Designing a nanobody against a small CPxCG-related zinc finger protein

Target, the small CPxCG-related zinc finger protein: MDQMDFSAIRHRVKLLEDTGRSRLFENRDAVACPVCGQPFDQALVSRNDTEQLAPDAGLSLCLHRGTDRMVVFTHADDS

Starting nanobody, numbered sequentially along the chain: EVQLVESGGGLVQAGGSLRLSCAASGRTSNLNSMGWFRQAPGKERTFVARIHLILNIKYYADSVKGRFTISRDNAKNTVYLQMNSLKPEDTAIYYCAAKESSLTDPTKDYWGQGTQVTVSS

Predicted starting complex, target first:
């Protein structure tokens, strides 16, 4: 699985935070998560060795570990 | 519309602690972040801490790292700022801020009225 190219979809996502080593995006156009095929809510792209996350209740996470970064996609559970 | 109300400010001696609260009400379901800024007399408003909702990722200004902690109570739409090891330089009006997620408007911000924090030496 190749890493998702967020520069190629920059018009479909909103950049919420950029620390230089990590970027947090909000999906604005129902872009499909490359891990599960469902639209994601947010994506964290991080080059940090570690990240501490505290997802809201009822979220699912999809994680893709790439060569020099990890991407965490959030999904709201549908019940 | 979103309304933000700060509380918990006051007078405290250097080395002491305070906990600020910011309660959000109204149409809060579209917020993507909440945070704290502060403004000392005669100075520009500056960033203190921010939490991005959903994953609850936290960011801090360098001047407060290790001393302040931002946290959130999902059930109450309330954000907290725990301020420890307070210094006279932390004296300021502290403002709660929130940003709205919008498909077409990336800059909608909300601000509270502020709460005074005074740290005496």
């Amino acid at each position: 699985m190749d890493q998702m190219d967020f520069s190629a979809i920059r018009h479909r996502v909103k950049l919420l935070e950029d620390t230089g080593r990590s970027r947090l995006f909000e999906n604005r156009d129902a872009v499909a998560c490359p891990v599960c095929g469902q639209p994601f809510d947010q994506a964290l792209v991080s080059r940090n060795d570690t990240e501490q996350l505290a997802p809201d209740a009822g979220l699912s996470l999809c994680l893709h570990r790439g060569t020099d970064r990890m991407v965490v996609f959030t999904h709201a559970d549908d019940s | 519309e979103v309304q933000l109300v700060e509380s918990g400010g006051g007078l405290v001696q250097a080395g002491g602690s305070l906990r600020l609260s910011c309660a959000a009400s109204g149409r809060t379901s579209n917020l993507n972040s909440m945070g704290w800024f502060r403004q000392a007399p005669g100075k520009e408003r500056t960033f203190v801490a921010r939490i991005h909702l959903i994953l609850n990722i936290k960011y801090y200004a360098d001047s407060v790292k290790g001393r302040f902690t931002i946290s959130r109570d999902n059930a109450k739409n309330t954000v907290y700022l725990q301020m420890n090891s307070l210094k006279p330089e932390d004296t300021a009006i502290y403002y709660c801020a929130a940003k709205e997620s919008s498909l077409t408007d990336p800059t909608k911000d909300y601000w509270g009225q502020g709460t005074q924090v005074t740290v005496s030496s």

Every structure and outcome described here is a model's prediction, and none comes from an experiment.

1. What happens when the binder takes H52Y in CDR2, with S102T and L103P in CDR3? The variant underperforms in silico, so the starting design remains the parent sequence. The binder's His52 rests against target Leu16, Glu17 and Leu24 and hydrogen-bonds to Glu17, while its Ser102 backbone bonds to target Arg28. The variant has no reliable pose to show what becomes of these contacts.

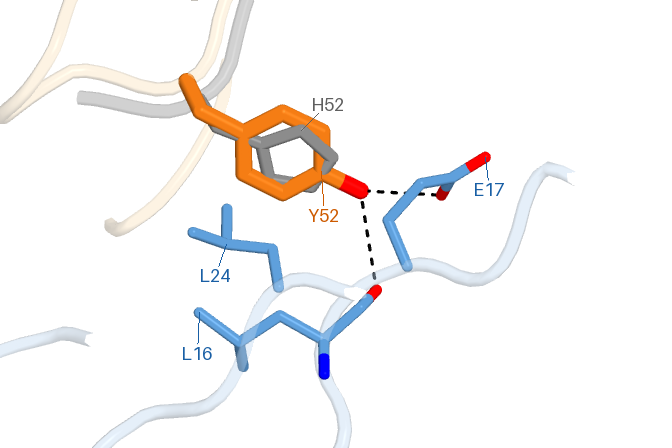
H52Y beside target Leu16, Glu17 and Leu24, with the old side chain gray, the new one orange and target residues blue. Only one of the repeated predictions is pictured each time, with dashes for its possible hydrogen bonds; the discussion ignores those that don't recur across predictions.

2. How do H52Y and S102T fare alongside N56G in CDR2 and S101K in CDR3? This combination is predicted to be beneficial and becomes the parent sequence. The binder's Tyr52 keeps the histidine's contacts and adds a hydrogen bond to the backbone of target Leu16; a ring with a hydroxyl plausibly suits this mix of leucines and glutamate. Binder positions 56, 101 and 102 give up their hydrogen bonds, but Asn32 gains one to target Gln42, and framework Arg72 to the target's Ala54 backbone. No single substitution can claim the credit.

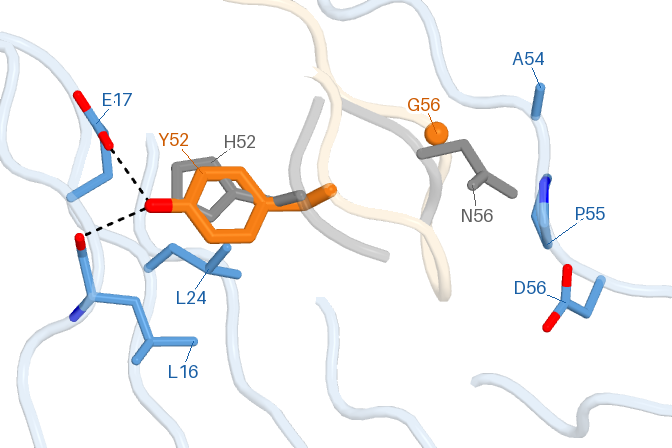
H52Y and N56G with target Leu16, Glu17, Leu24, Ala54 and Asp56.

3. What do I54Y and Y59H in CDR2 do together with T104Y in CDR3? They bring a large predicted loss, with no dependable pose. In the parent sequence, Ile54 lies against target Gln42, Leu59 and Thr74, and Tyr59 covers target Glu17 and Thr19. A bulky ring may crowd the first site, and a smaller one may cover the second poorly.

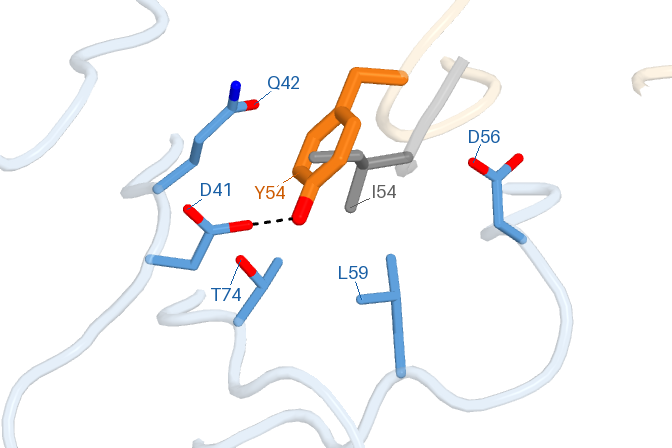
I54Y near target Gln42, Asp56, Leu59 and Thr74.

4. How does the reversal Y52H perform with L103P and D105G in CDR3? It is predicted to bind far worse. The binder gives up Tyr52 on the target's Leu16 and Leu24 patch, along with the Leu103 side chain that leans on target Arg28. No trustworthy pose emerges. Histidine sat well enough in the starting design, so the CDR3 substitutions may share the blame.

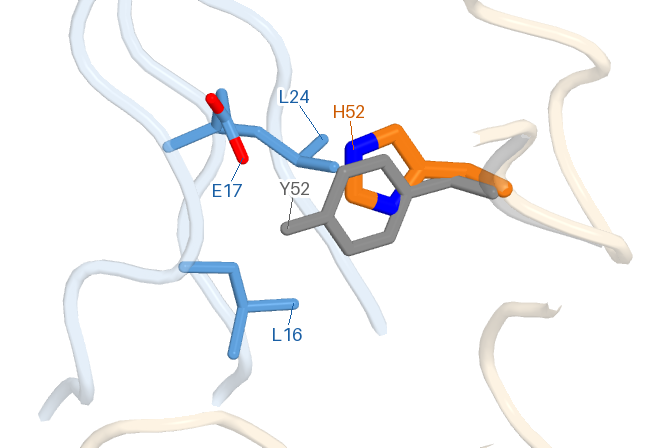
Y52H laid onto the earlier design's pose, by target Leu16, Glu17 and Leu24.

5. What about Y52N and I54Y in CDR2, plus L103N? This variant underperforms badly in silico and has no settled pose. Asparagine offers little nonpolar surface to replace the binder's Tyr52 against the target leucines, or its Leu103 against target Arg28. Tyrosine at 54 again accompanies a loss, though never as the only change.

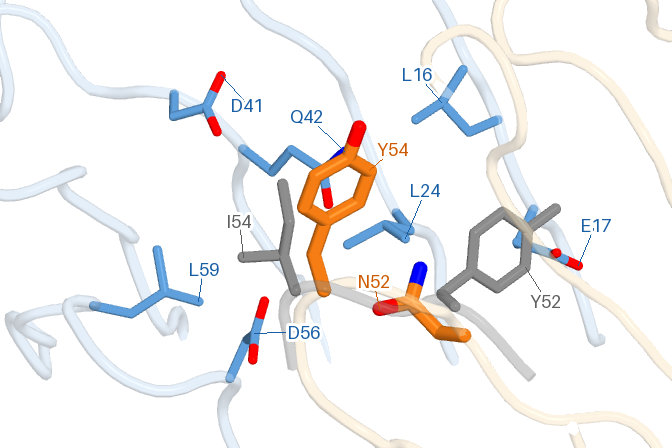
I54Y and Y52N among target Leu16, Glu17, Leu24, Gln42, Asp56 and Leu59.

6. Where do I54K, G56Y and D105G take the design? They are predicted to diminish binding sharply, and the complex cannot be placed with confidence. The binder's Gly56 only grazes target Ala54, but it lies in a loop that runs close along the target backbone, where a tyrosine might not fit. Any effect of replacing binder Ile54 or Asp105 cannot be separated from this.

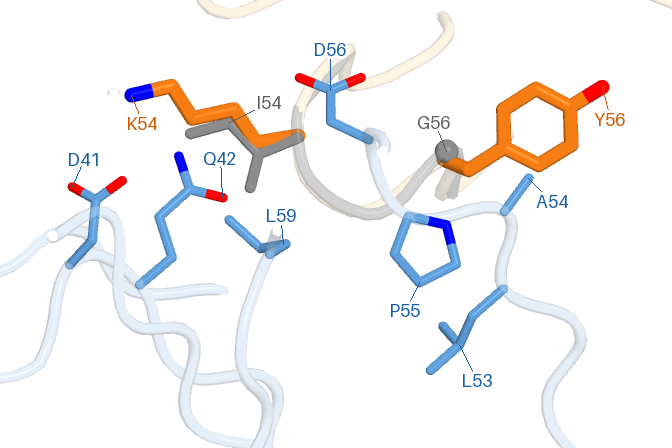
I54K and G56Y laid onto the earlier design's pose, near target Ala54, Pro55, Asp56 and Leu59.

7. What comes of three aliphatic replacements, G56L, Y59M and L103V? The set is predicted to be strongly deleterious, again without a credible pose. Flexible methionine may be a poor stand-in for the binder's flat Tyr59 ring over target Glu17 and Thr19. Leucine adds bulk beside target Ala54, and valine has less reach toward target Arg28.

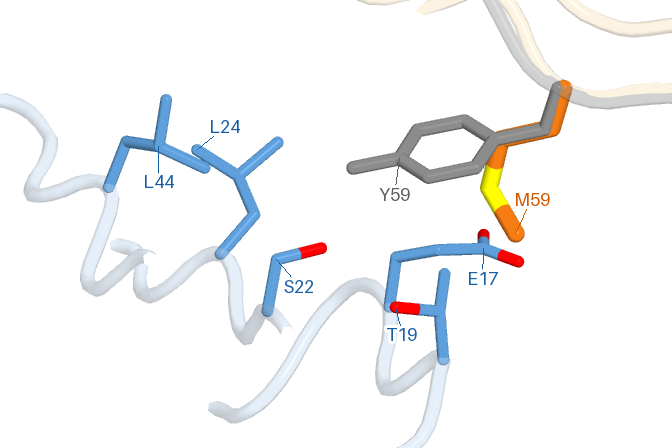
Y59M laid onto the earlier design's pose, by target Glu17, Thr19 and Leu24.

8. What is the effect of I54L with P106G and T107D in CDR3? It is predicted to be neutral, and the parent sequence stays. The binder's Leu54 keeps the backbone hydrogen bond to target Asp56 and the packing on Gln42 and Leu59, but loses Thr74. Binder Asp107 forms salt bridges with target Lys14 and Arg28, which the threonine could not, yet also sits near the like-charged Glu26. These changes may roughly cancel.

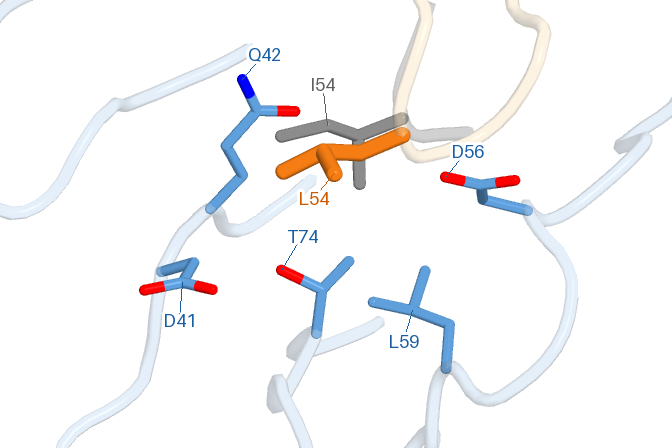
I54L with target Gln42, Asp56, Leu59 and Thr74.

9. And if P106G and T107D come with I54K instead? This variant outperforms in silico and becomes the parent sequence. Asp107 makes the same salt bridges, and Lys54 keeps the backbone bond to target Asp56 while packing only on Leu59. Elsewhere, binder Lys101 bonds to the target's Asn27 backbone, and Tyr52 loses its bond to Leu16. Only position 54 differs from variant 8, so lysine is favored over leucine here. Its charge may suit the nearby target Asp41 and Asp56, although it shows no salt bridge.

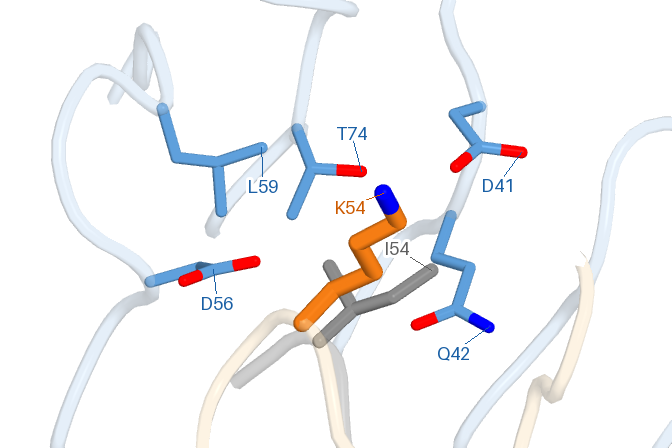
I54K with target Asp41, Gln42, Asp56 and Leu59.

10. How does the binder respond to S33A in CDR1, with L103P and D109Y in CDR3? The result is a predicted gain, and all three are carried forward. Positions 33 and 109 make no lasting target contact before or after. Leu103 had none in the parent sequence either, but Pro103 bonds through its backbone to target Arg28. The binder's Thr102 and the backbones of Thr104 and Gly106 now hydrogen-bond to target Lys14. Proline may help shape this version of CDR3, though its presence in losing variants 1 and 4 suggests that context matters.

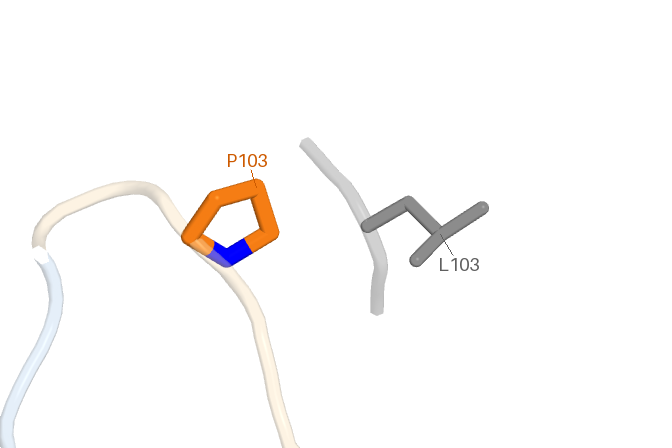
L103P with the old binder laid onto the new pose, and no target residue close enough to be drawn.

11. What follows from Y52P, L55F and Y59R in CDR2, with D105Y in CDR3? A large predicted loss follows, with no reliable pose. Both binder tyrosines around target Glu17 disappear, as does the salt bridge that Asp105 now makes with target Arg28. Binder Leu55, which packs on target Leu53 and Thr74 and pairs backbones with Ala54, also grows bulkier. Any of these could be responsible.

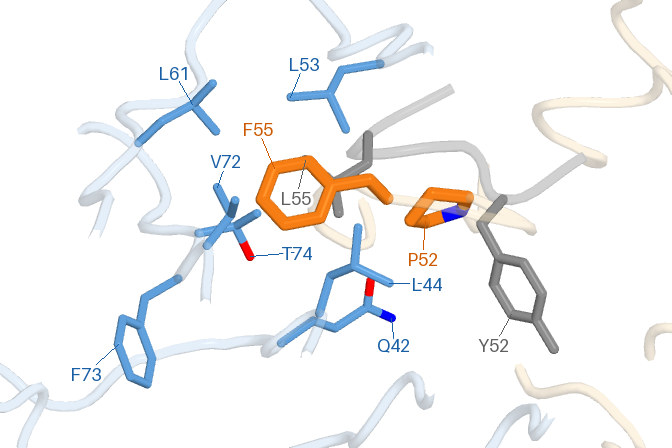
L55F and Y52P near target Leu44, Leu53, Leu61, Val72 and Thr74.

12. How does N32F in CDR1 combine with Y52I and L53T in CDR2? The variant is predicted to bind much worse. The binder's Phe32 reaches target Leu16 but lacks the asparagine's hydrogen bond to Glu26. Ile52 touches target Glu17 without bonding to it and leaves both leucines, while Thr53 makes only glancing contact. Binder Leu55 gains packing on target Leu44, Leu61 and Val72, apparently too little to offset this and the loss of Lys101's salt bridge to target Asp41.

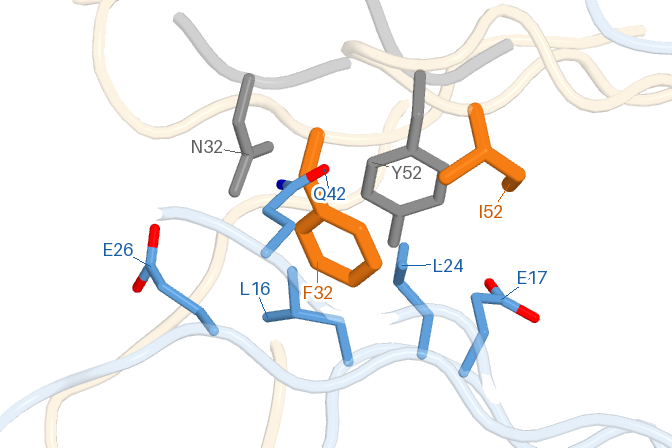
Y52I and N32F with target Leu16, Glu17, Leu24 and Glu26.

13. What if CDR2 takes R50Y, Y52D and G56W? These are predicted to be highly deleterious, and no convincing pose is found. The binder loses the Arg50 salt bridge to target Glu17, and an aspartate replacing Tyr52 would probably repel that same glutamate. Tryptophan also puts the largest side chain where glycine just brushes target Gln52 and Ala54.

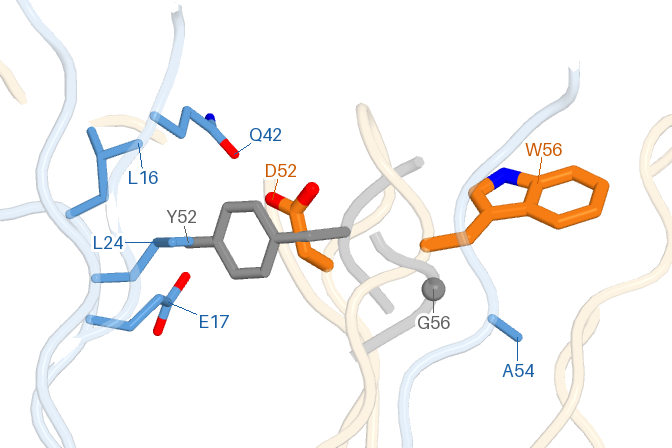
Y52D and G56W near target Leu16, Glu17, Leu24 and Ala54.

14. How do G56F and Y59F fare with G106D in CDR3? They underperform by a wide margin in silico, leaving the pose uncertain. Y59F removes only a hydroxyl from the ring lying on target Glu17 and Thr19. The two glycine replacements are more drastic: one adds bulk beside target Ala54, and the other may distort the backbone that bonds to target Lys14.

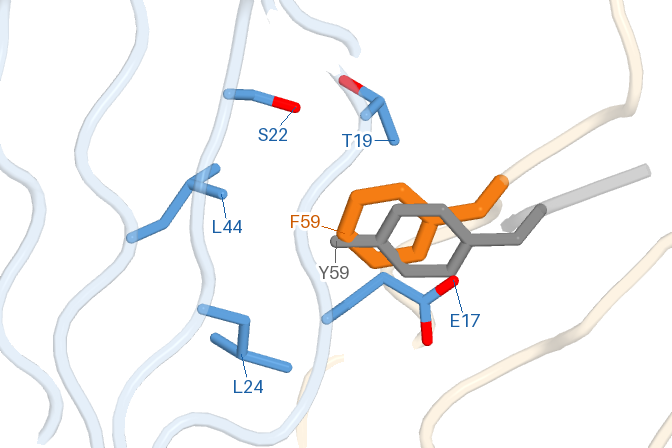
Y59F beside target Glu17, Thr19 and Leu24.

15. What do Y52G, K54L and L55V do within CDR2? They are predicted to diminish binding greatly, with no firm pose. Glycine strips away the whole ring that covers target Leu16 and Leu24, and valine shortens the binder's reach toward target Leu53 and Thr74. Leucine at 54 was tolerated in variant 8, so it seems unlikely to explain so large a drop alone.

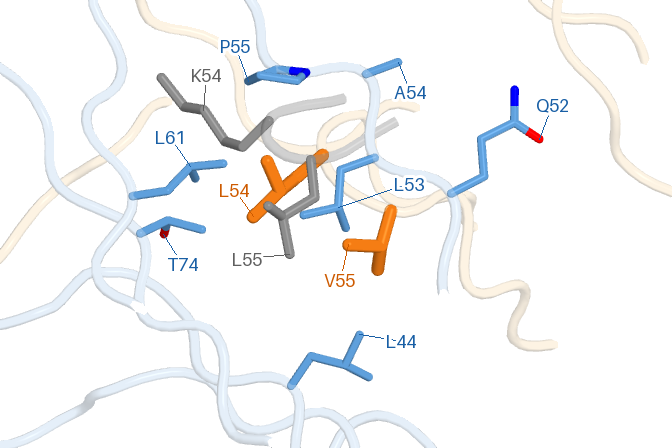
L55V and K54L near target Leu44, Leu53, Ala54, Pro55 and Thr74.

16. What results from R50Y, Y52N and L53V? This too is a large predicted loss. The binder's Tyr50 merely lies against target Glu17, where arginine formed a salt bridge, and Asn52 only skims target Leu24 and Gln42. Val53, like the leucine, hardly meets target Asp56. Binder Lys99 and Lys101 find salt bridges to target Glu17 and Glu26, but these seemingly cannot replace the CDR2 contacts or the lost link from Asp105 to target Arg28.

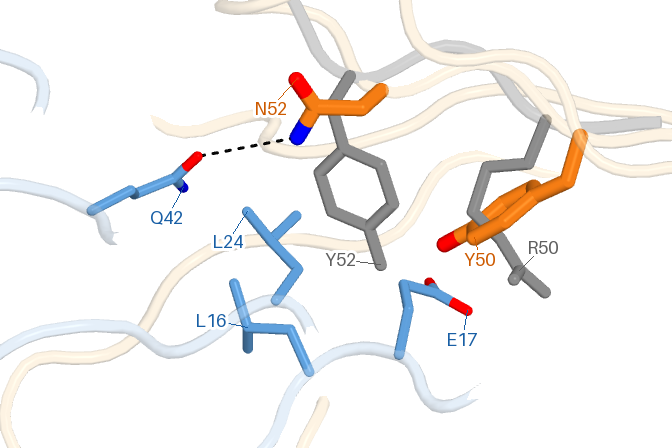
Y52N and R50Y with target Leu16, Glu17, Leu24 and Gln42.

17. What about N32D in CDR1, K58T in CDR2 and K99L in CDR3? Together they are predicted to boost binding, and the variant becomes the parent sequence. The binder's Asp32 trades a hydrogen bond to target Glu26 for a like charge beside it. Position 58 stays clear of the target, and Leu99 drops the lysine's faint touch on target Leu16 and Glu17. The contacts do not explain this gain.

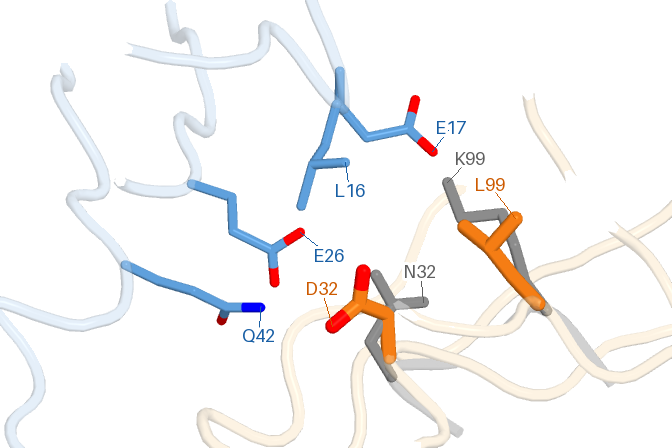
N32D and K99L near target Leu16, Glu17, Glu26 and Gln42.

18. How does the design respond to D32S and R50H, with T102G and G106F in CDR3? It is predicted to bind far worse, so the parent sequence stands. Ser32 removes the like charge near target Glu26, but His50 offers target Glu17 a hydrogen bond in place of a salt bridge. Binder positions 102, 104 and 106 all lose their bonds to target Lys14, and Lys101 loses target Asp41. New links from Thr104 and Asp107 to target Arg28 appear not to compensate.

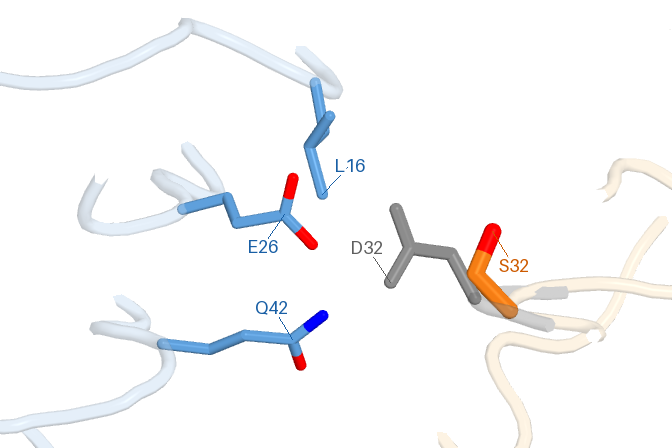
D32S near target Leu16, Glu26 and Gln42.

The best design overall is variant 17, which also carries the substitutions from variants 2, 9 and 10. It far outperforms the starting design in silico, and its interface is predicted with confidence.

Final sequence: EVQLVESGGGLVQAGGSLRLSCAASGRTSNLDAMGWFRQAPGKERTFVARIYLKLGITYYADSVKGRFTISRDNAKNTVYLQMNSLKPEDTAIYYCAALEKTPTDGDKYYWGQGTQVTVSS

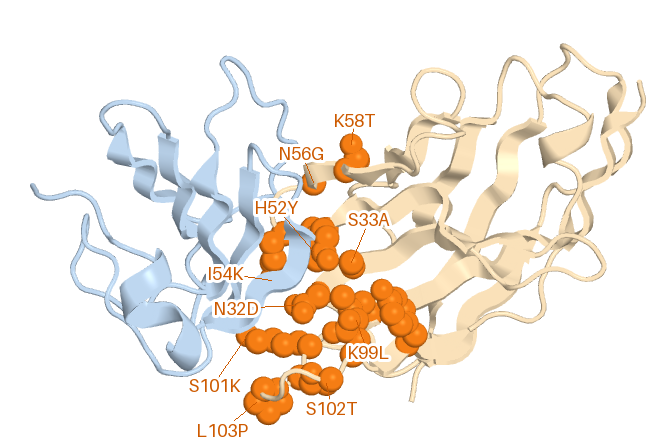
The final complex, with the target pale blue, the binder pale orange and side chains that differ from the start as orange spheres.

The predictions favor a binder whose CDR2 covers the target's strand around Leu16 and Glu17. That means a positive Arg50 paired with Glu17, an aromatic Tyr52 that bonds to it while covering Leu16 and Leu24, and Tyr59 over Glu17 and Thr19. The binder's Lys54 and Leu55 pair backbones with target Asp56 and Ala54, and the aliphatic Leu55 and Ile57 pack on target Thr74, Leu44 and Leu53. Lysine is preferred to leucine at 54, and a small residue at 56.

In CDR3, the predictions favor complementing the target's charges: Lys101 for target Asp41, Asp105 for Arg28 and Asp107 for Lys14. The loop also offers Lys14 hydrogen bonds from Thr102 and the backbones of Thr104 and Gly106.

They disfavor replacing Arg50 or Tyr59, putting a nonaromatic residue at 52 or a tyrosine at 54, and adding bulk at 56 or 106. Since every variant carries several substitutions, these cautions rest on recurring patterns and remain inferences for any single position.